# Nanobody variants against a Bacillales diadenosine hexaphosphate hydrolase

Target hydrolase: MPLTVWKGAAAVVVEEGRMLMIKSKETNAWSIPSGGLEESETPEQACIREVWEETGYKVAIHEELPVKRTQIGDYDVTTHYFLCEKIAGFISYQDPDAEVEEIGWKTAEEISGLVHNYPEDVEMLVSLVQKSVGEEV

Starting nanobody: EVQLVESGGGLVQPGRSLTLSCAASGSISNFYVDGWYRQAPGKQRELVAAIGSGGTDYADSVKGRFTISRDNAKNSIYLQMNSLRPEDTALYYCARLYVYYSYKEYWGQGTQVTVSS

Predicted complex (target, then binder):
């Protein structure tokens, strides 16, 4: 009965015990970079594009993570998650949807204390950022 | 705020075609899923076609006959209805769903399609 018409990608970008996160203007809550696939885009291409558009960083994908499937209204929503690393860039975002309020690198402790757009992701995000632990700069 | 205005309904003979249009206001977002719903007399409202960032999908009753499209530059959603049947007679609604956490659902007023000899 639900129709399947929305697919998106989300980027778990980790570096030295910190994760790249964005704060939404609309919700005042945090999430990882994400958005819907554009025409003829693969989930991997969408992941990389969304990070660049929302933050100005260029990333490489290390690993595909489990796909999240949810139902919203009459629609099935599919989101592809990728573990990523920053390979270039600095914060300078092009936000065509005008949805980003703030960008920051968050530790595991900070992630646990933020207000999240997707609270169901928090356990996974904390686990992934903890695996990336290194020396603080 | 999103406002949706449908047009293109009317009275047509079986076997003919119609195109419905839905003009939306506001900014476009790749978080929008747009759908066409219909409600026939004495029946529940049903989703018949939808379009989003993952493509298009259709209810079985209209597959092969109806085609949804959208034009992001015009912020408009279309329903091409071919090979119309009397069973397609209904009030047709455009709806826009924002699939972000602050779930928001926007509806048009509807446009009547009547398929009759």
């Amino acid at each position: 009965m639900p129709l399947t018409v929305w697919k998106g990608a989300a980027a778990v970008v980790v570096e030295e015990g910190r994760m790249l996160m964005i704060k939404s203007k609309e919700t005042n809550a945090w999430s990882i970079p994400s958005g819907g696939l554009e025409e003829s885009e693969t989930p991997e291409q969408a992941c990389i594009r969304e990070v660049w558009e929302e933050t100005g960083y260029k990333v490489a994908i290390h690993e595909e993570l489990p796909v999240k499937r949810t139902q919203i209204g009459d629609y099935d929503v599919t989101t592809h998650y990728f573990l990523c690393e920053k390979i270039a860039g600095f914060i300078s975002y092009q936000d065509p949807d005008a949805e980003v309020e703030e960008i920051g690198w968050k530790t595991a402790e900070e992630i646990s204390g933020l207000v999240h757009n997707y609270p169901e992701d928090v356990e996974m995000l904390v686990s992934l950022v903890q695996k990336s632990v290194g020396e603080e700069v | 705020e999103v406002q949706l205005v449908e047009s293109g309904g009317g009275l047509v003979q079986p076997g003919r075609s119609l195109t419905l249009s839905c003009a939306a206001s506001g900014s476009i977002s790749n978080f929008y899923v747009d759908g066409w719903y219909r409600q026939a007399p004495g029946k529940q409202r049903e989703l018949v076609a939808a379009i989003g960032s993952g493509g298009t999908d259709y209810a079985d009753s209209v597959k092969g006959r109806f085609t949804i499209s959208r034009d992001n530059a015009k912020n408009s959603i279309y329903l091409q209805m071919n090979s119309l049947r009397p069973e397609d007679t209904a009030l047709y609604y455009c709806a826009r769903l924002y699939v972000y956490y602050s779930y928001k659902e926007y509806w048009g007023q509807g446009t009547q399609v009547t398929v009759s000899s």

The site spanned several loops and strands of the target. The nanobody's CDR2 lay along target L3 to W6, CDR1 met target W6, G35 and G36, and framework residues touched target D74 and Y75. CDR3 reached from target I72 and V77 to a more polar area around target E26, E99, N117 and Y118.

All structures were predicted, and every binding outcome was computed from their interfaces rather than measured. Each round edited the template, meaning the best design up to that point. Numbering is sequential along each chain and follows no antibody scheme.

## CDR1 and CDR2 around target V5 and W6

Round 1 made the CDR2 edit G54W, and the predicted effect was strongly negative. The glycine had formed a backbone hydrogen bond with the backbone of target V5, whereas the variant could not be placed reliably. A large indole probably did not suit a turn lying so close to the target chain. The starting design remained the template.

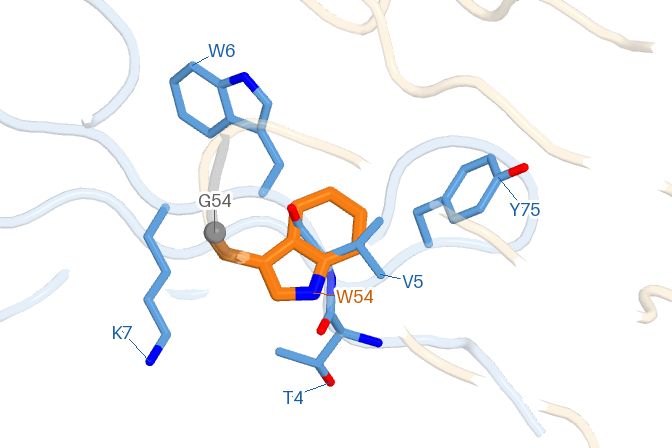
G54W laid onto the earlier design's pose near target V5, W6 and K7, with the old side chain gray, the new one orange and target residues blue. Each close-up shows one of several predicted models, with close polar atoms joined by dashes; a bond that most other predictions lack is treated as absent in the text.

Round 2 tried F31N in CDR1, which gave a better predicted binder. The phenylalanine had rested against target W6 and G35. Asparagine instead hydrogen-bonded to the backbone of target G36, and binder Y100 gained packing against target S34. Glycines leave their backbone accessible, which may explain why a small amide suited this spot. F31N entered the template.

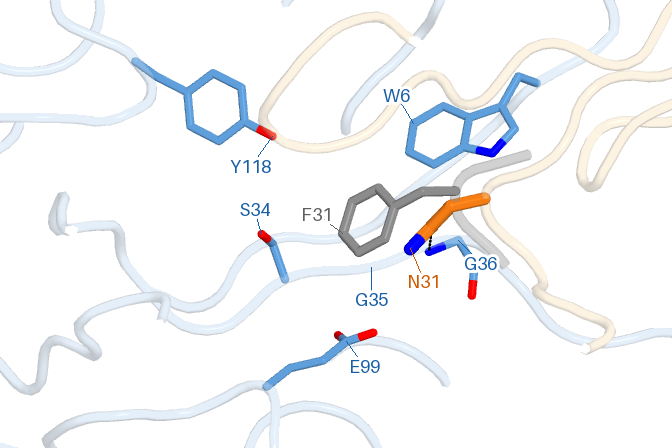
F31N with target W6, S34, G35 and G36.

## CDR3 and the neighbouring loops

In round 3, the CDR3 edit S102H was predicted to impair binding. Serine had hydrogen-bonded to target E26, while histidine only lay against target E26 and T27. Losing a well-placed hydroxyl was a plausible cost, despite a new hydrogen bond from binder Y37 to target Y75. The serine was kept.

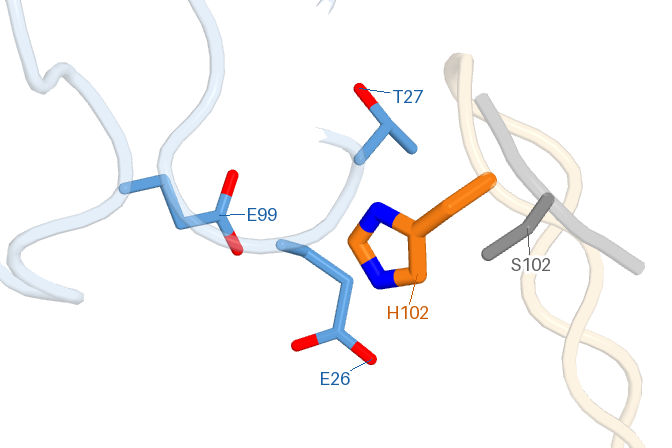
S102H beside target E26, T27 and E99.

Round 4 combined N30H+S53D+Y101L, one edit in each CDR, and the modelled interaction became far weaker. In the template, binder N30 had hydrogen-bonded to target W6 and G36, and binder S53 to target V5, W6 and K7. Binder Y101 had packed against target S24, N117 and Y118. The variant had no dependable binding pose, so the damage could not be assigned to any one edit. None was retained.

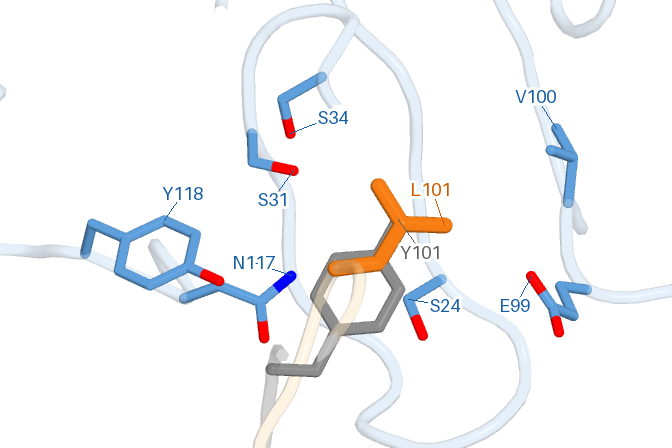
Y101L with target S24, E99, N117 and Y118.

## The patch at target I72 and Y75

Round 5 introduced L97F near the base of CDR3 and produced a poorer predicted binder. Leucine had touched both target I72 and Y75, but phenylalanine touched only Y75. Binder L47 and D57 also lost their packing against target L3, and binder S53 lost its hydrogen bond to target W6. Although hydrogen bonds appeared elsewhere, the rigid ring may have shifted the wider interface unfavorably. The edit was dropped.

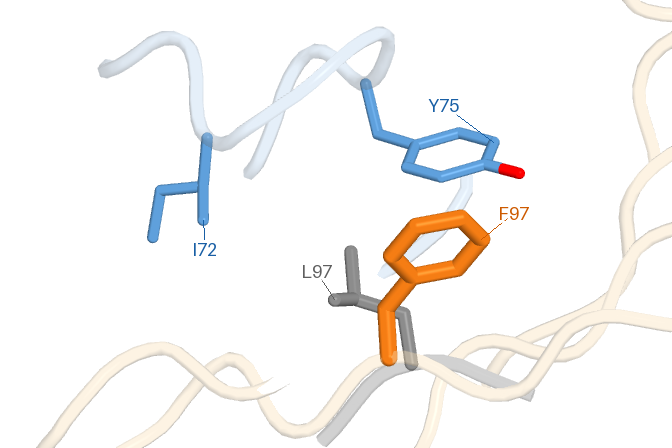
L97F next to target I72 and Y75.

Round 6 tested L97M, which left predicted binding about the same. Methionine also kept target Y75 without reaching I72, and the bond from binder S53 to target W6 again disappeared. Those losses alone therefore could not explain the phenylalanine result, and a flexible chain was probably easier to accommodate than a ring. The template kept L97.

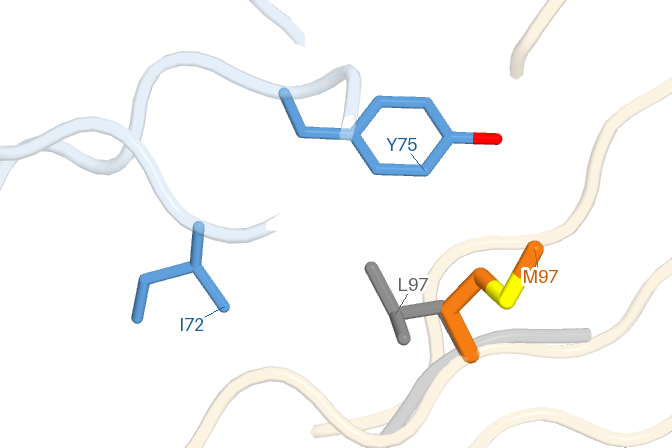
L97M next to target I72 and Y75.

## The CDR2 backbone and its surroundings

With G55F in round 7, the modelled interaction got weaker. This CDR2 glycine had paired its backbone with that of target V5. Phenylalanine replaced that bond with packing against target V5 and K7, and neighbouring binder G54 lost its own bond to target V5. Binder S102 also lost its bond to target E26. The backbone pairing seemed to be worth more than the added hydrophobic surface, and G55 stayed.

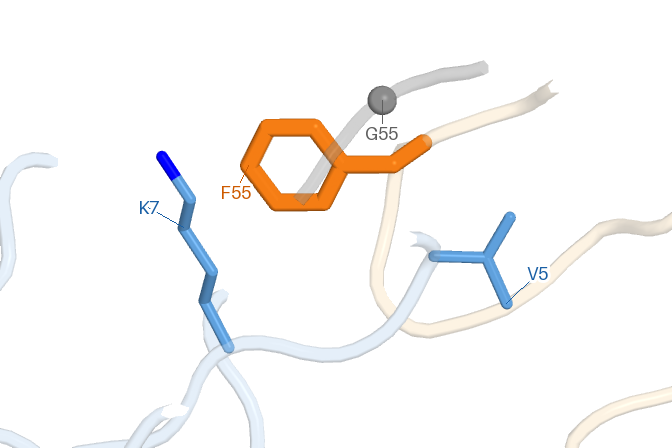
G55F with target V5 and K7.

Round 8 made another CDR2 edit, G52I, which was predicted to impair binding severely. The glycine had only grazed target V5, so its contacts did not explain why the variant lacked a trustworthy pose. There may have been no room for a branched side chain, or the loop may have needed glycine's backbone freedom. The template was unchanged.

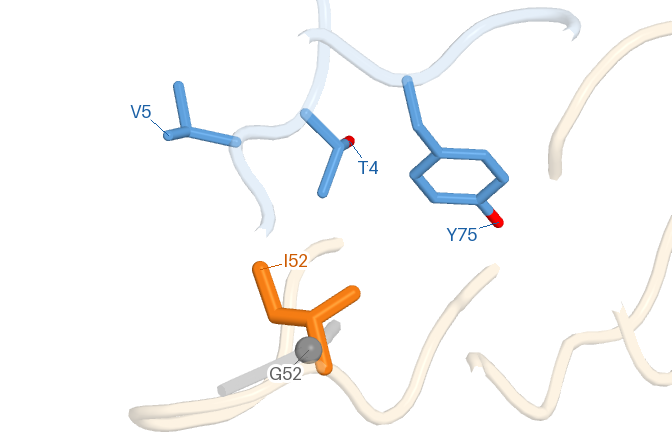
G52I near target T4, V5 and Y75.

Round 9 applied V33R+D57V+Y100L across the three CDRs, giving a far poorer predicted binder. Binder V33 had sat among target V5, W6 and Y75. Binder D57 had touched target L3 and hydrogen-bonded to the backbone of target T4, while binder Y100 had bonded to target S34 and packed against it, G35 and Y118. No reliable complex emerged. A charge in a hydrophobic cluster and the removal of polar groups were both plausible causes, but the round did not separate them. All three edits were discarded.

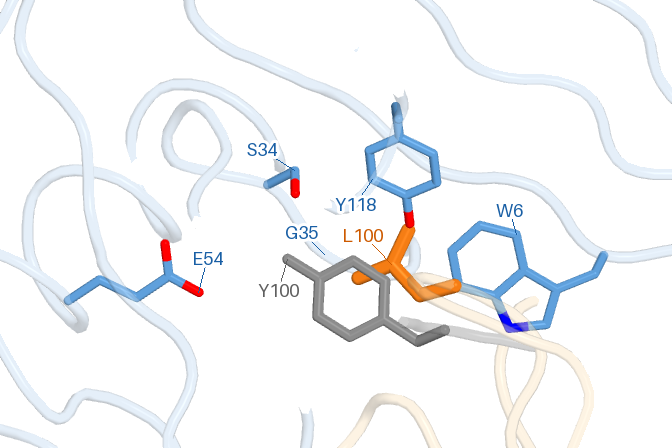
Y100L with target S34, G35, E54 and Y118.

## The end of CDR3, by target I72 and E26

In round 10, Y103E had a positive predicted effect. Glutamate packed against target I72 as tyrosine had, so the local contact did not account for the gain. Elsewhere, binder N31 and Y98 formed hydrogen bonds to target D97, and binder Y100 formed one to the backbone of target G35. The loops may have settled differently once the ring was gone. Y103E joined F31N in the template.

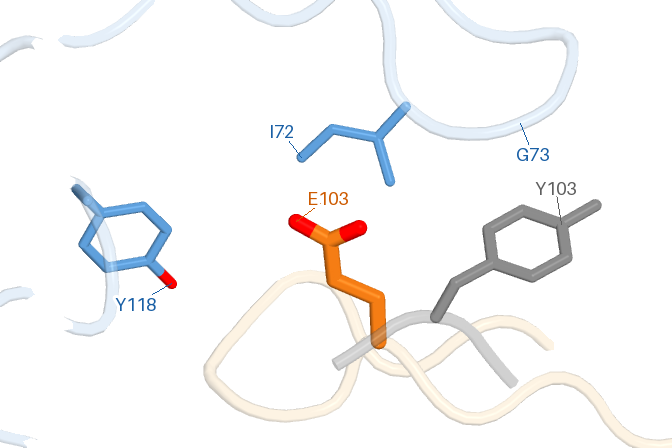
Y103E with target I72, G73 and Y118.

Round 11 changed the adjacent residue with K104Y, and the modelled interaction weakened sharply. Lysine had formed a salt bridge with target E26, whereas the uncharged tyrosine merely rested against it. The bonds from binder N31 and Y98 to target D97 were lost too, suggesting that the charge pair had helped position CDR3. K104 was retained.

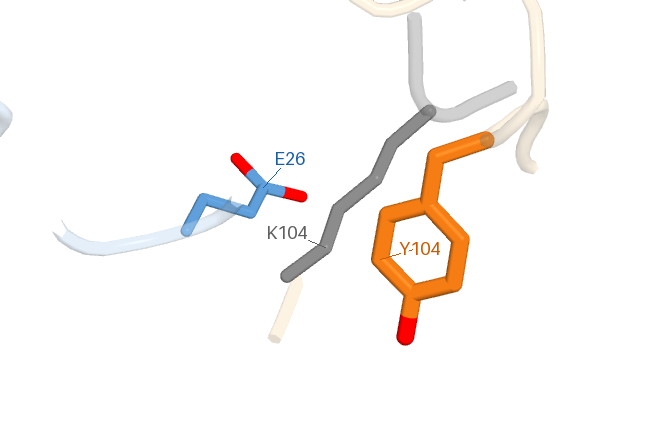
K104Y beside target E26.

## Across the site, from target L3 to Y118

Round 12 brought together V33I+Y98N+Y101D, and the predicted effect was negative. In CDR1, isoleucine kept valine's contacts with target V5, W6 and Y75. In CDR3, position 98 switched its hydrogen bond from target D97 to E26. Binder position 101 gave up packing against target S24 and E99 and a backbone bond to target Y118, touching target T27 instead. Removing aromatic rings or adding an acid near an acidic surface could have been responsible, though neither was tested alone. The template stood.

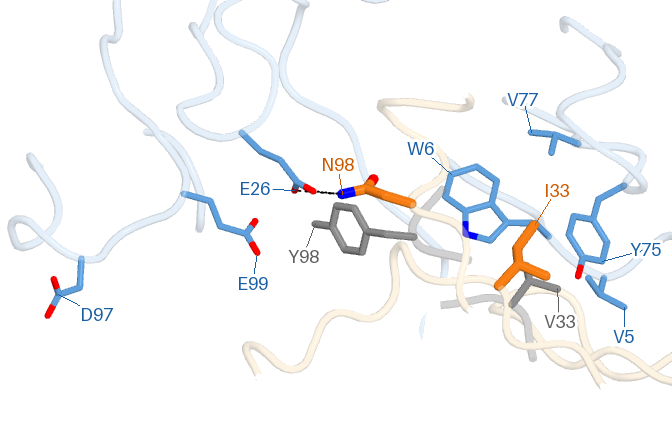
V33I and Y98N with target V5, W6, E26, Y75 and D97.

Round 13 lengthened a CDR2 side chain with D57E, yielding a poorer predicted binder. Aspartate had packed against target L3 and hydrogen-bonded to the backbone of target T4. Glutamate did neither and lay against target V5, while binder S29 and N31 lost bonds to target D97. With the charge unchanged, side-chain length was the likely issue. D57 stayed in place.

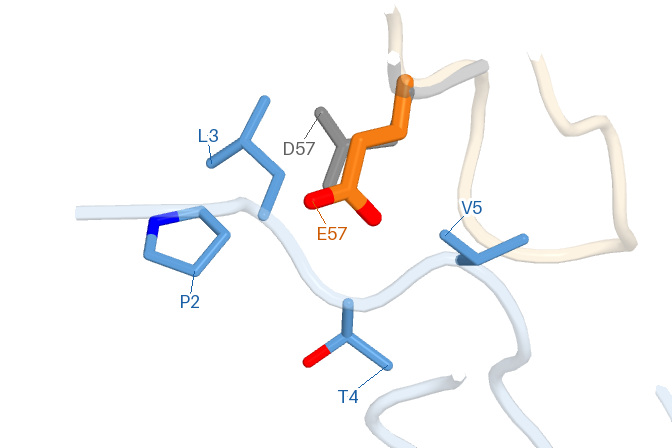
D57E alongside target L3, T4 and V5.

In round 14, I51T+Y101H+E103N made no appreciable difference to predicted binding. Position 51 in CDR2 remained at the fringe of target V5. Binder H101 traded the tyrosine's contacts for packing against target I22, P33 and E54 and hydrogen bonds to target S24, S31, S34, E54 and N117. However, binder N103 no longer packed against target I72, binder N30 lost its bond to target G36, and binder A50 lost contact with target L3. Gains and losses may have cancelled, and the edits were not carried forward.

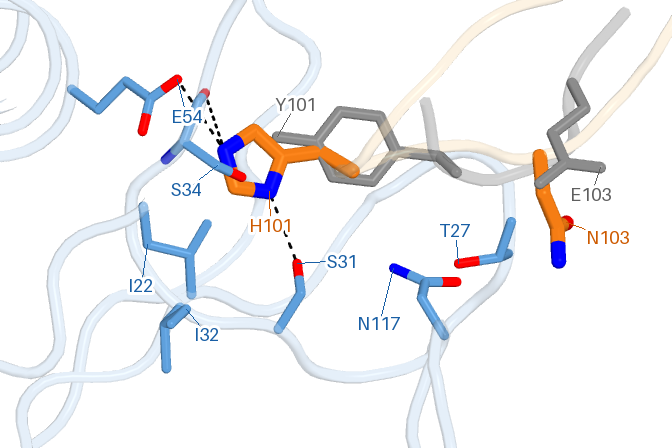
Y101H and E103N with target I22, T27, S31, E54 and N117.

Round 15 tried V33I+Y100K+Y101F, a combination predicted to improve binding. Binder I33 again preserved the packing against target V5, W6 and Y75. Binder Y100 had lain against target W6, S34 and G35, and the lysine now formed a salt bridge with target E54 and a hydrogen bond to the backbone of target S34. Binder F101 kept the tyrosine's contacts and added target N117, while binder Y98 engaged target E99. Pairing a lysine with an acid while keeping the adjacent ring was a plausible explanation, but no edit could be credited individually. All three entered the template.

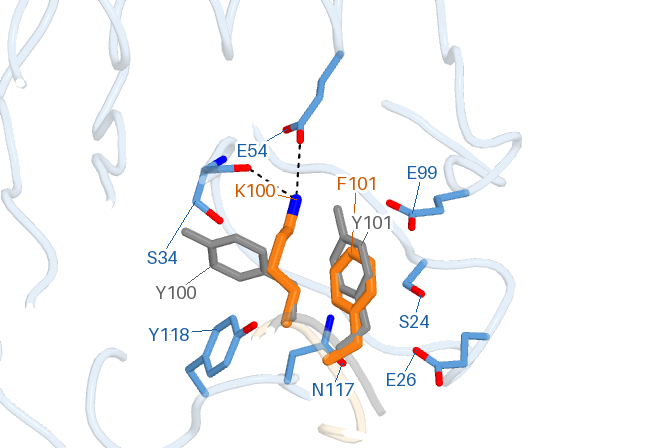
Y100K and Y101F with target S24, S34, E54, E99, N117 and Y118.

## The whole interface

The best design overall carried F31N+V33I+Y100K+Y101F+Y103E and was a far better predicted binder than the start, with a confidently modelled interface.

Its sequence: EVQLVESGGGLVQPGRSLTLSCAASGSISNNYIDGWYRQAPGKQRELVAAIGSGGTDYADSVKGRFTISRDNAKNSIYLQMNSLRPEDTALYYCARLYVKFSEKEYWGQGTQVTVSS

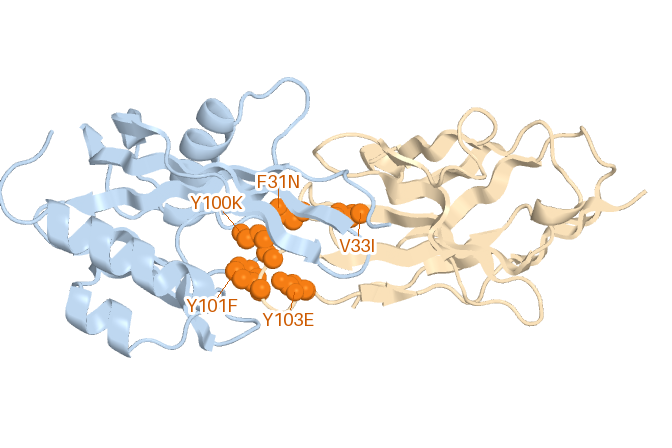
The whole final complex, with the target pale blue, the binder pale orange and side chains that differ from the start as orange spheres.

The predictions favored a compact CDR2 whose backbone paired with target V5 through binder S53, G54 and G55, with the short D57 reaching target T4. They also favored hydrophobic binder residues around target V5, W6 and Y75: valine or isoleucine at 33 and leucine or methionine at 97, alongside the unvaried L47, A50 and V99. In CDR1, asparagines at 30 and 31 suited the backbone of target G36.

In CDR3, the preferred pattern was aromatic side chains at 98 and 101, lysine at 100 facing target E54, serine at 102 facing target E26, glutamate at 103 and lysine at 104. The evidence for 98, 100 and 101 came only from combined edits, and the salt bridge from binder K104 was seen in earlier templates rather than among the final contacts.

The models disfavored bulky replacements for binder glycines 52, 54 and 55, rings at 97, 102 or 104, and a longer acid at 57. Combinations that put arginine at 33, or aspartate at 53 or 101, were also poorer predicted binders.